The target was the thiamine biosynthesis protein ThiS from Alcaligenaceae.

Target sequence: MTTISISVNGLERTVEQGTTLAALVEQLQTEARQETDPTAVATAVNEIFVSRSARETYTLQANDAVFTFSPITGG

Starting minibinder sequence: DEIERVLREYREKIREAILALVAAGRIEAASNAAIDIIYRRIVRVLRQQLDKSGLTSSAERVRAMRVMAETTYEYLEERAQ

Structure prediction before any mutation:
């Protein structure tokens, strides 16, 4: 099993190679014990906004800088 | 300060996006005062995210806030669709 290193909100994290941004968002929501609701989360990768629909086709790359937050509900 | 200046630069874009959410029925707001409350809560979230980032350089903090504000605007516009 091959993993890559990325950052999420400035903190280092490893994910399996081939993980999509959509899958990462789901993992993060599950870890936070939040409802798995992709519409509640805003994402950017390497300082560029990634739309909700584009997350499913964006495969994370080593050293990607992911920003994710919930502008309306906080967190 | 410079962070406040960035937030003011994005204020009208973000407020416009909040109004679009209300018009689309995605959130409830009974007044212009309620729109301002929602805007200030969003700003609080952005400032908290910046503080959690660990960035201490003024230039890096300004750059990060611009990214977050732009991302917020685009996210809200997407939510209103």
């Amino acid at each position: 099993m091959t993993t890559i290193s990325i950052s999420v909100n400035g903190l280092e994290r490893t994910v399996e190679q081939g993980t999509t941004l959509a899958a990462l968002v789901e993992q993060l929501q599950t870890e936070a014990r939040q409802e798995t609701d992709p519409t509640a989360v805003a994402t950017a990768v390497n300082e560029i906004f990634v739309s909700r629909s584009a997350r499913e086709t964006y495969t994370l790359q080593a050293n990607d800088a992911v920003f994710t937050f919930s502008p309306i509900t906080g967190g | 300060d410079e962070i406040e200046r960035v937030l003011r630069e994005y204020r009208e874009k973000i407020r416009e996006a909040i109004l679009a959410l209300v018009a689309a029925g995605r959130i409830e707001a009974a007044s212009n005062a309620a729109i301002d409350i929602i805007y200030r809560r969003i700003v609080r979230v952005l400032r908290q995210q910046l503080d959690k980032s660990g960035l201490t350089s003024s230039a890096e903090r300004v750059r990060a806030m611009r990214v977050m504000a732009e991302t917020t605007y685009e996210y809200l516009e997407e939510r209103a669709q």

All structures and binding effects were computed, not measured, and could be mistaken.

## Candidate 1: A64Q and E74A

Both mutations lay in the binder's third helix, where A64 had no consistent target contact and E74 rested against target F49. Together they were a predicted improvement on the starting design, and the variant became the current lead.

Q64 only grazed target F67, while A74 kept the contact with target F49. Removing a charge beside an aromatic ring may have helped, but this comparison could not separate the mutations.

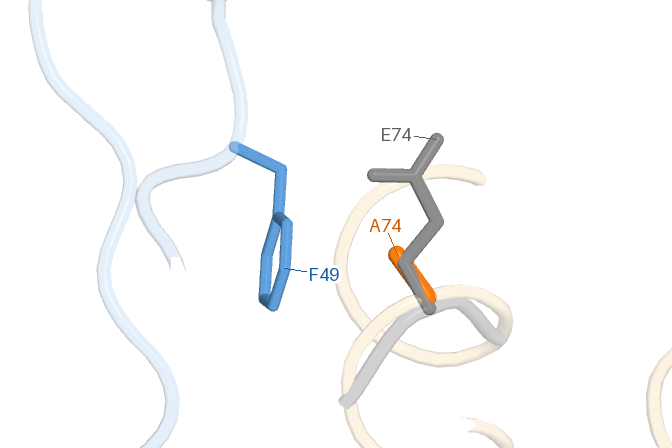
E74A beside target F49, with the old side chain in gray, the new one in orange and the target in blue. Here and below, any dashes link polar atoms that lie close in one sampled model; the text counts only contacts that most of the models share.

## Candidate 2: Q64H and L76V

In helix 3, Q64 grazed target F67 and L76 leaned on target I72. With Q64H and L76V, the variant was predicted to bind far more weakly than the current lead.

H64 made fuller contact with target F67, but V76 had no steady partner. The shorter valine probably could not reach target I72, although the histidine may have shared the blame.

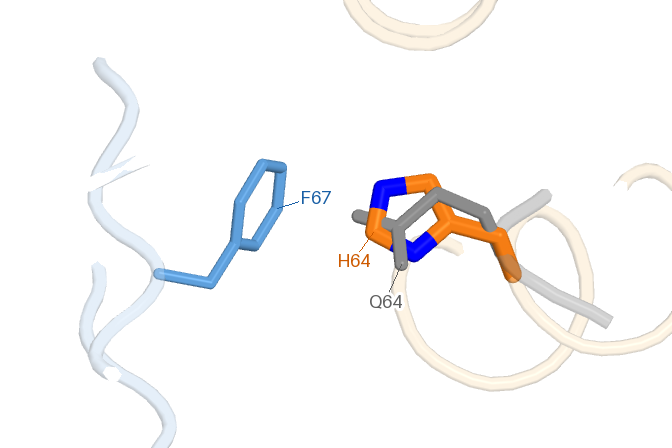
Q64H next to target F67.

## Candidate 3: Y75S and L76F

Y75, in helix 3, hydrogen-bonded to the backbone of target T39 and nestled among target A40, V41, A42, P71 and I72. Its neighbor L76 also met target I72. Once the binder acquired Y75S and L76F, the complex was expected to be much less stable.

The variant could not be placed reliably on the target. Serine would leave most of the ring's space empty, and phenylalanine might crowd the adjacent site, but neither effect was isolated.

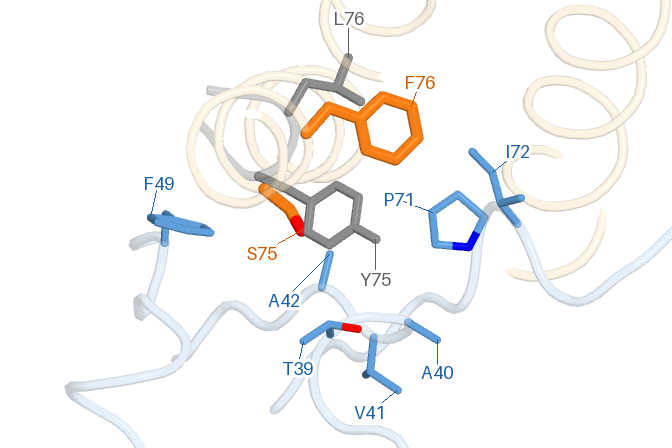
Y75S and L76F among target T39 to A42, F49, P71 and I72.

## Candidate 4: E78I

Near the end of helix 3, E78 lay against target S51 and R52 and hydrogen-bonded to the latter's backbone. Computed affinity for E78I was far lower than for the current lead.

No trustworthy bound arrangement emerged. An isoleucine side chain cannot accept a hydrogen bond, and it likely suited this polar edge poorly.

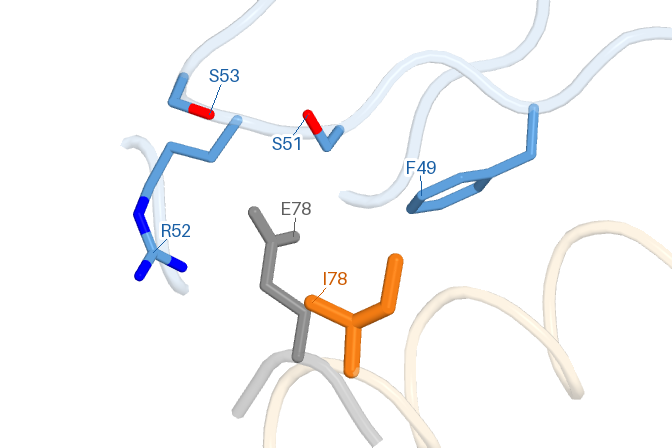
E78I near target F49, S51, R52 and S53.

## Candidate 5: Y75F

This mutation removed only the hydroxyl of binder Y75, which bonded to the backbone of target T39 while the ring lay in the patch around target A42 and P71. Its predicted effect was to reduce binding.

F75 still touched target T39 to A42 and P71, but the hydrogen bond and the contact with target I72 were gone. The ring apparently preserved the docking, with the hydroxyl adding a useful polar anchor.

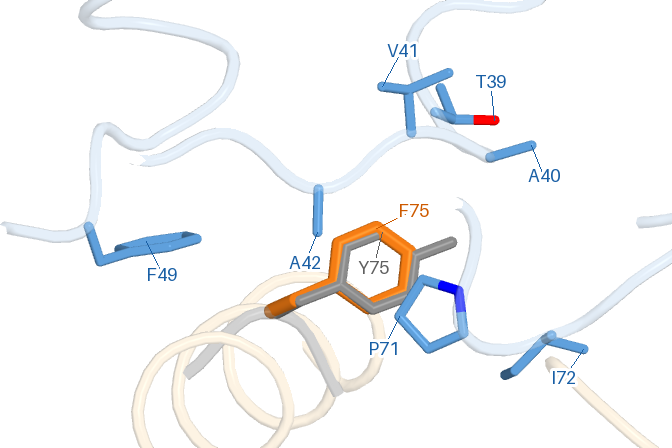
Y75F with target T39 to A42, F49, P71 and I72.

## Candidate 6: R79A

R79, near the binder's C-terminus, only brushed target T39 and R52. Introducing R79A gave much looser modelled binding.

A79 made no lasting contact, and binder Y75 lost touch with target I72. The arginine may have helped seat the tyrosine one helical turn away, since its own light contacts hardly explained so large a loss.

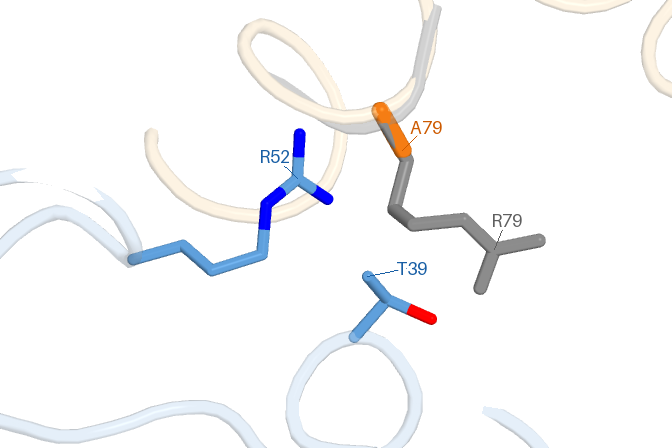
R79A beside target T39 and R52.

## Candidate 7: L21F and I42F

L21 in helix 1 skimmed target I72, and I42 in helix 2 skimmed target P71. Changing both to phenylalanine brought a severe predicted impairment.

The variant had no dependable docked position. Either larger ring could have crowded the interface or disturbed the packing between the binder's helices.

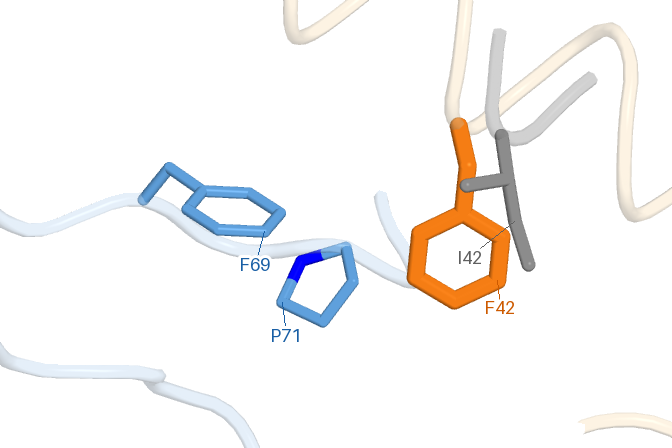
I42F near target F69 and P71.

## Candidate 8: L21V and Q64N

These mutations shortened binder L21 and Q64, which lightly touched target I72 and F67, respectively. The variant was computed to bind more weakly than the current lead.

V21 fell out of contact, while N64 still grazed target F67. Binder I27 replaced L76 against target I72, and binder V67 gained target F67. The rearrangement around target I72 may have been costly, though neither mutation was tested alone.

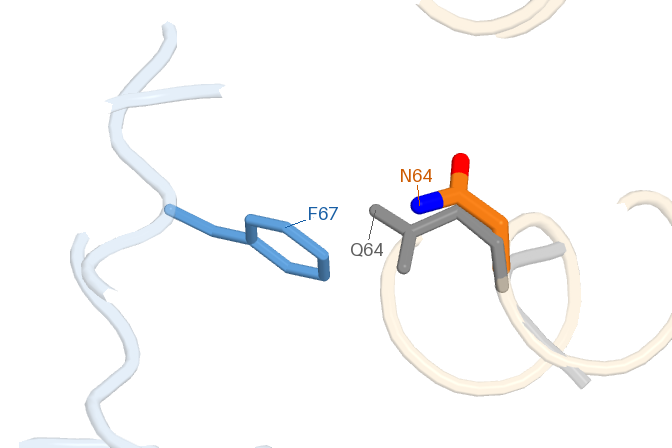
Q64N beside target F67.

## Candidate 9: E78D

E78D kept the charge but shortened the binder side chain that reached target S51 and the backbone of target R52. With this mutation, the complex was predicted to be less stable.

D78 leaned on target F49, formed a salt bridge with target R52 and hydrogen-bonded to it through the binder's backbone. Aspartate cost less than isoleucine had, suggesting that a carboxylate suited the site but worked best with glutamate's reach. A new salt bridge did not guarantee a gain.

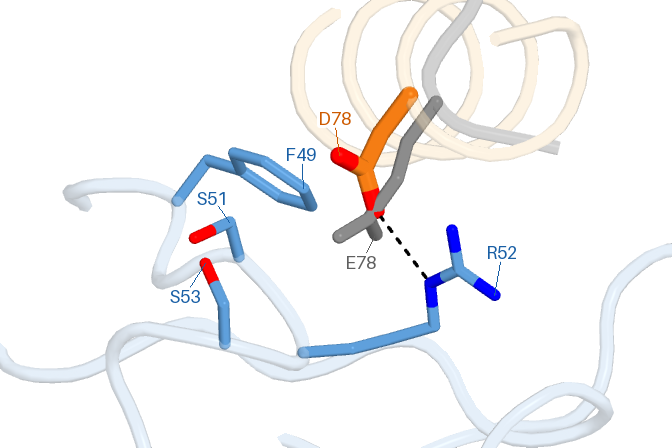
E78D with target F49, S51, R52 and S53.

## Candidate 10: Y75E

Glutamate replaced binder Y75, whose ring contacted target A40 to A42, P71 and I72 and whose hydroxyl bonded to target T39. Predicted affinity fell far below that of the current lead.

No convincing binding mode was found. Glutamate probably brought a charge into a largely nonpolar patch while supplying neither a ring nor a hydrogen-bond donor.

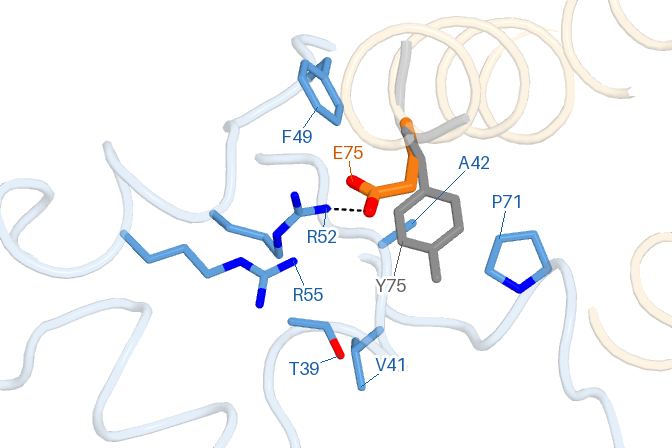
Y75E amid target T39, V41, A42, F49, R52, R55 and P71.

## Candidate 11: V67I

V67, in helix 3, sat against target E47. What V67I did to modelled binding was weaken it.

I67 touched the same target residue, so the contacts did not explain the loss. Room for an extra methyl group may have been limited.

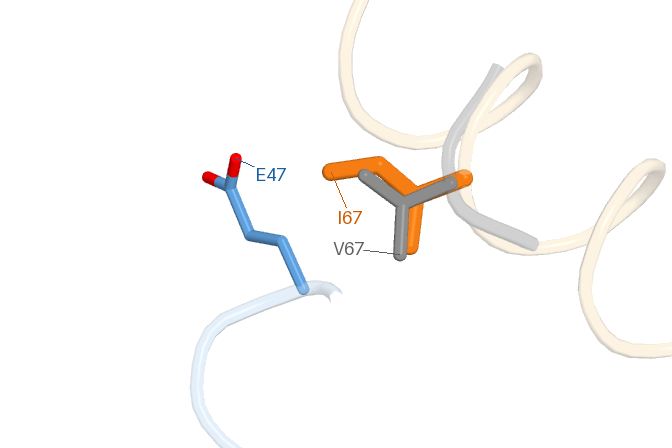
V67I against target E47.

## Candidate 12: L46F and Q49M

L46 and Q49, in helix 2, both pressed against target F69. Introducing L46F and Q49M led to far looser predicted binding.

The variant's placement was too uncertain to assign contacts. Added bulk at binder position 46 or the loss of the amide at 49 could each have spoiled the fit around target F69.

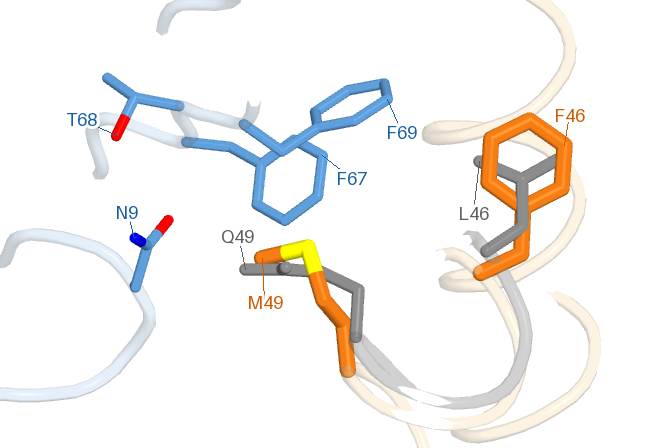
L46F and Q49M, laid onto the earlier design's pose, with target N9, F67, T68 and F69.

## Candidate 13: T72V

T72, in helix 3, contacted target P71, and T72V exchanged its hydroxyl for a methyl group. The prediction was a large impairment.

V72 met target F69 instead. Binder Q49 gained a hydrogen bond to the backbone of target T68 and binder T71 reached target F67, but binder Y75 lost target I72. Despite its similar size, valine seemed to shift the binder into a poorer seat.

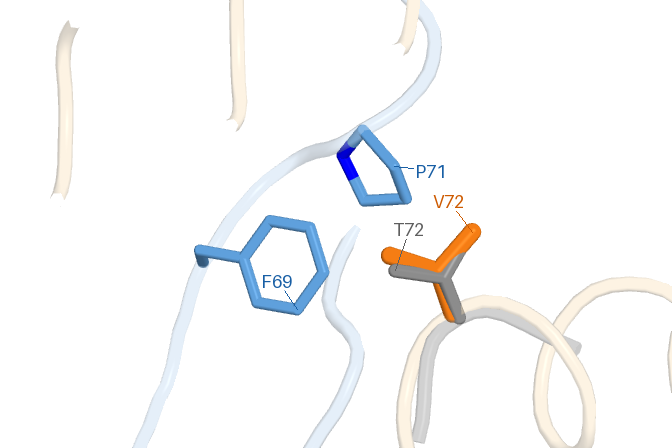
T72V beside target F69 and P71.

## Candidate 14: L55F

L55 lay in the loop between helices 2 and 3, without a regular partner on the target. The L55F variant was predicted to bind more tightly and became the current lead, retaining A64Q and E74A.

F55 settled against target N9, G10 and F67, and binder G54 formed a backbone-to-backbone hydrogen bond with target N9. The broad ring likely secured the loop against the target, extending the interface.

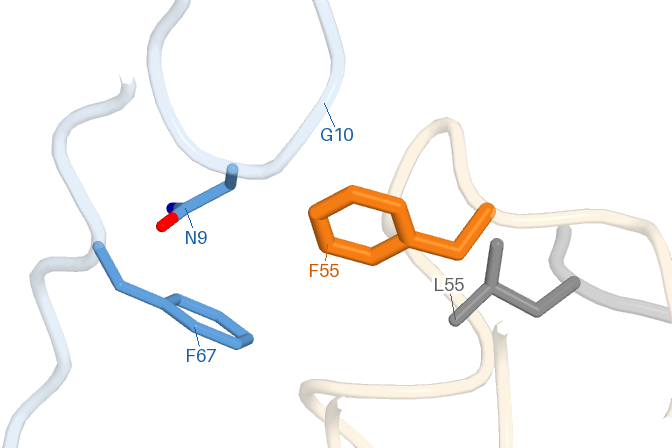
L55F with target N9, G10 and F67.

## Candidate 15: I37A

I37, in helix 2, had no persistent contact with the target. With I37A, the complex was expected to be less stable than that of the current lead.

A37 also stayed clear, and binder V67 gained target F67, so the contacts offered no explanation. The larger side chain may have supported the binder's own fold.

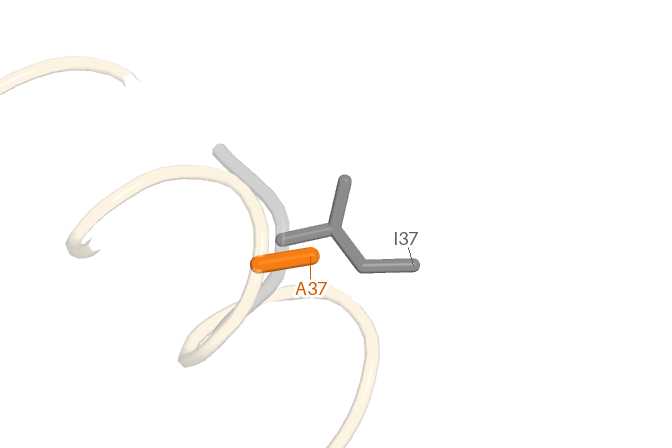
I37A, with no target residue near enough to be drawn.

## Candidate 16: Q64A

In the current lead, binder Q64 hydrogen-bonded to target E47 and lay against target F67. Q64A restored the starting residue. Computed affinity was higher, and this variant became the current lead, keeping L55F and E74A.

A64 gave up the hydrogen bond but still met target F67. Binder V67 gained target F67, and binder T71 gained target A42 and A44. The small side chain probably let helix 3 sit closer. This also hinted that E74A had driven the first candidate's gain, although the loop had since changed.

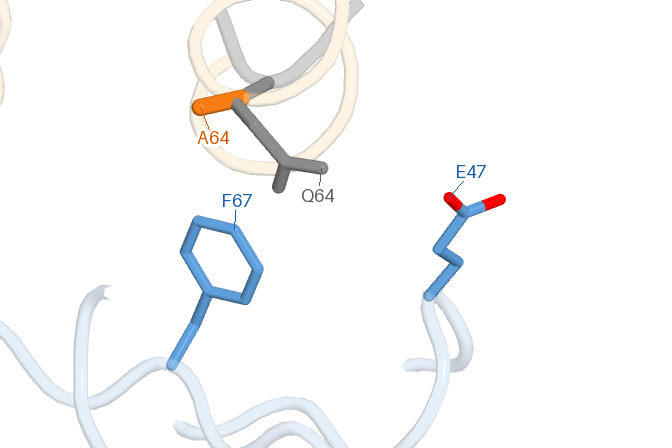
Q64A near target E47 and F67.

## Candidate 17: F55Q and A64W

Binder F55 covered target N9, G10 and F67, and binder A64 also touched that phenylalanine. The predicted effect of F55Q with A64W was to reduce binding sharply.

Q55 disengaged, while W64 contacted target N9 and F67. Binder G54 lost its hydrogen bond, T71 lost target A42 and Y75 lost target I72, although binder E78 and R79 gained packing against target R52 and T39, respectively. A ring on the helix apparently could not replace one on the loop, but each mutation's share was unresolved.

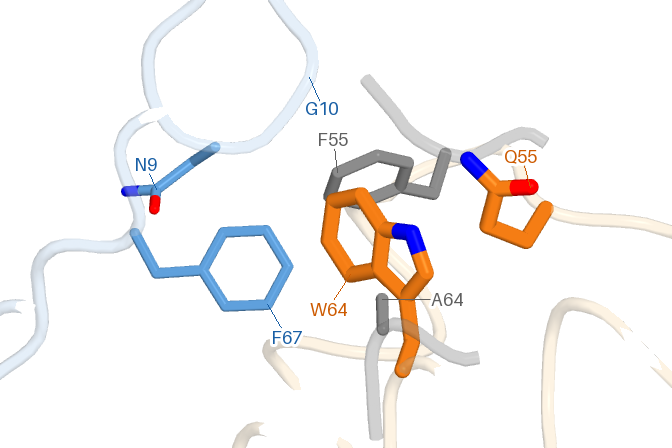
F55Q and A64W with target N9, G10 and F67.

## Candidate 18: V67W

Binder V67 now rested on both target E47 and F67. Introducing V67W produced much looser computed binding.

W67 kept both contacts and added a hydrogen bond to target E47, so the contacts alone did not explain the drop. Crowding was plausible, since isoleucine had also hurt here and the bulkier tryptophan hurt more.

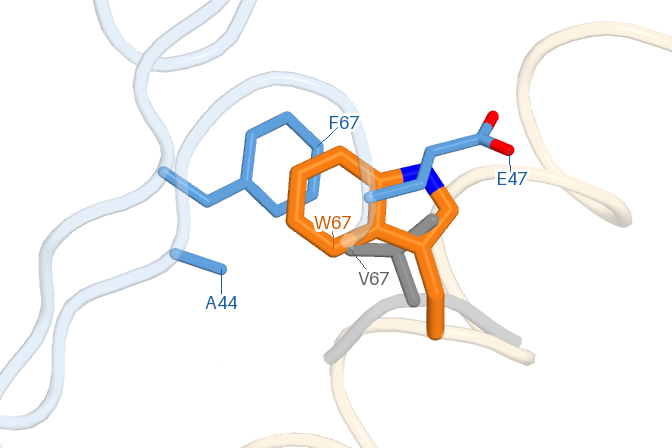
V67W among target A44, E47 and F67.

## The resulting design

Candidate 16 was the best overall. It differed from the start only by L55F and E74A, yet it was predicted to bind far better, with a confidently modelled interface.

Final sequence: DEIERVLREYREKIREAILALVAAGRIEAASNAAIDIIYRRIVRVLRQQLDKSGFTSSAERVRAMRVMAETTYAYLEERAQ

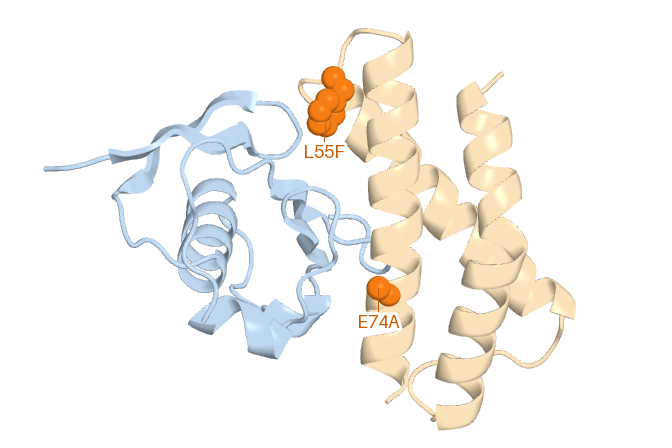
The final complex, with the target in pale blue, the binder in pale orange and binder F55 and A74 as orange spheres.

## What the predictions favored

The predictions favored an interface carried by binder helix 3. Tyrosine was preferred at 75, with its ring on the target's A40 to A42, P71 and I72 and its hydroxyl at the backbone of target T39. Around it, binder T72 met target P71 and binder L76 met target I72. Long polar side chains suited the helix end, where binder E78 and R79 bonded to the backbones of target R52 and T39, respectively.

Compact residues were favored along the middle of that face: alanine at 64 against target F67, valine at 67 against target E47 and F67, and probably alanine at 74 against target F49. Phenylalanine at loop position 55 extended the interface to target N9 and G10. The best design also kept binder L46, Q49, M68 and T71 around target F69, and a salt bridge from binder R63 to target E47, though none of these was tested alone.

The predictions argued against enlarging binder V67, replacing Y75, shortening E78 or R79, making T72 or E78 nonpolar, and trimming I37. Paired mutations also cast doubt on aromatic bulk at binder positions 21, 42, 46, 64 and 76. Extra hydrogen bonds and salt bridges were poor guides to predicted affinity, which appeared to depend more on a closely seated helix and an engaged loop.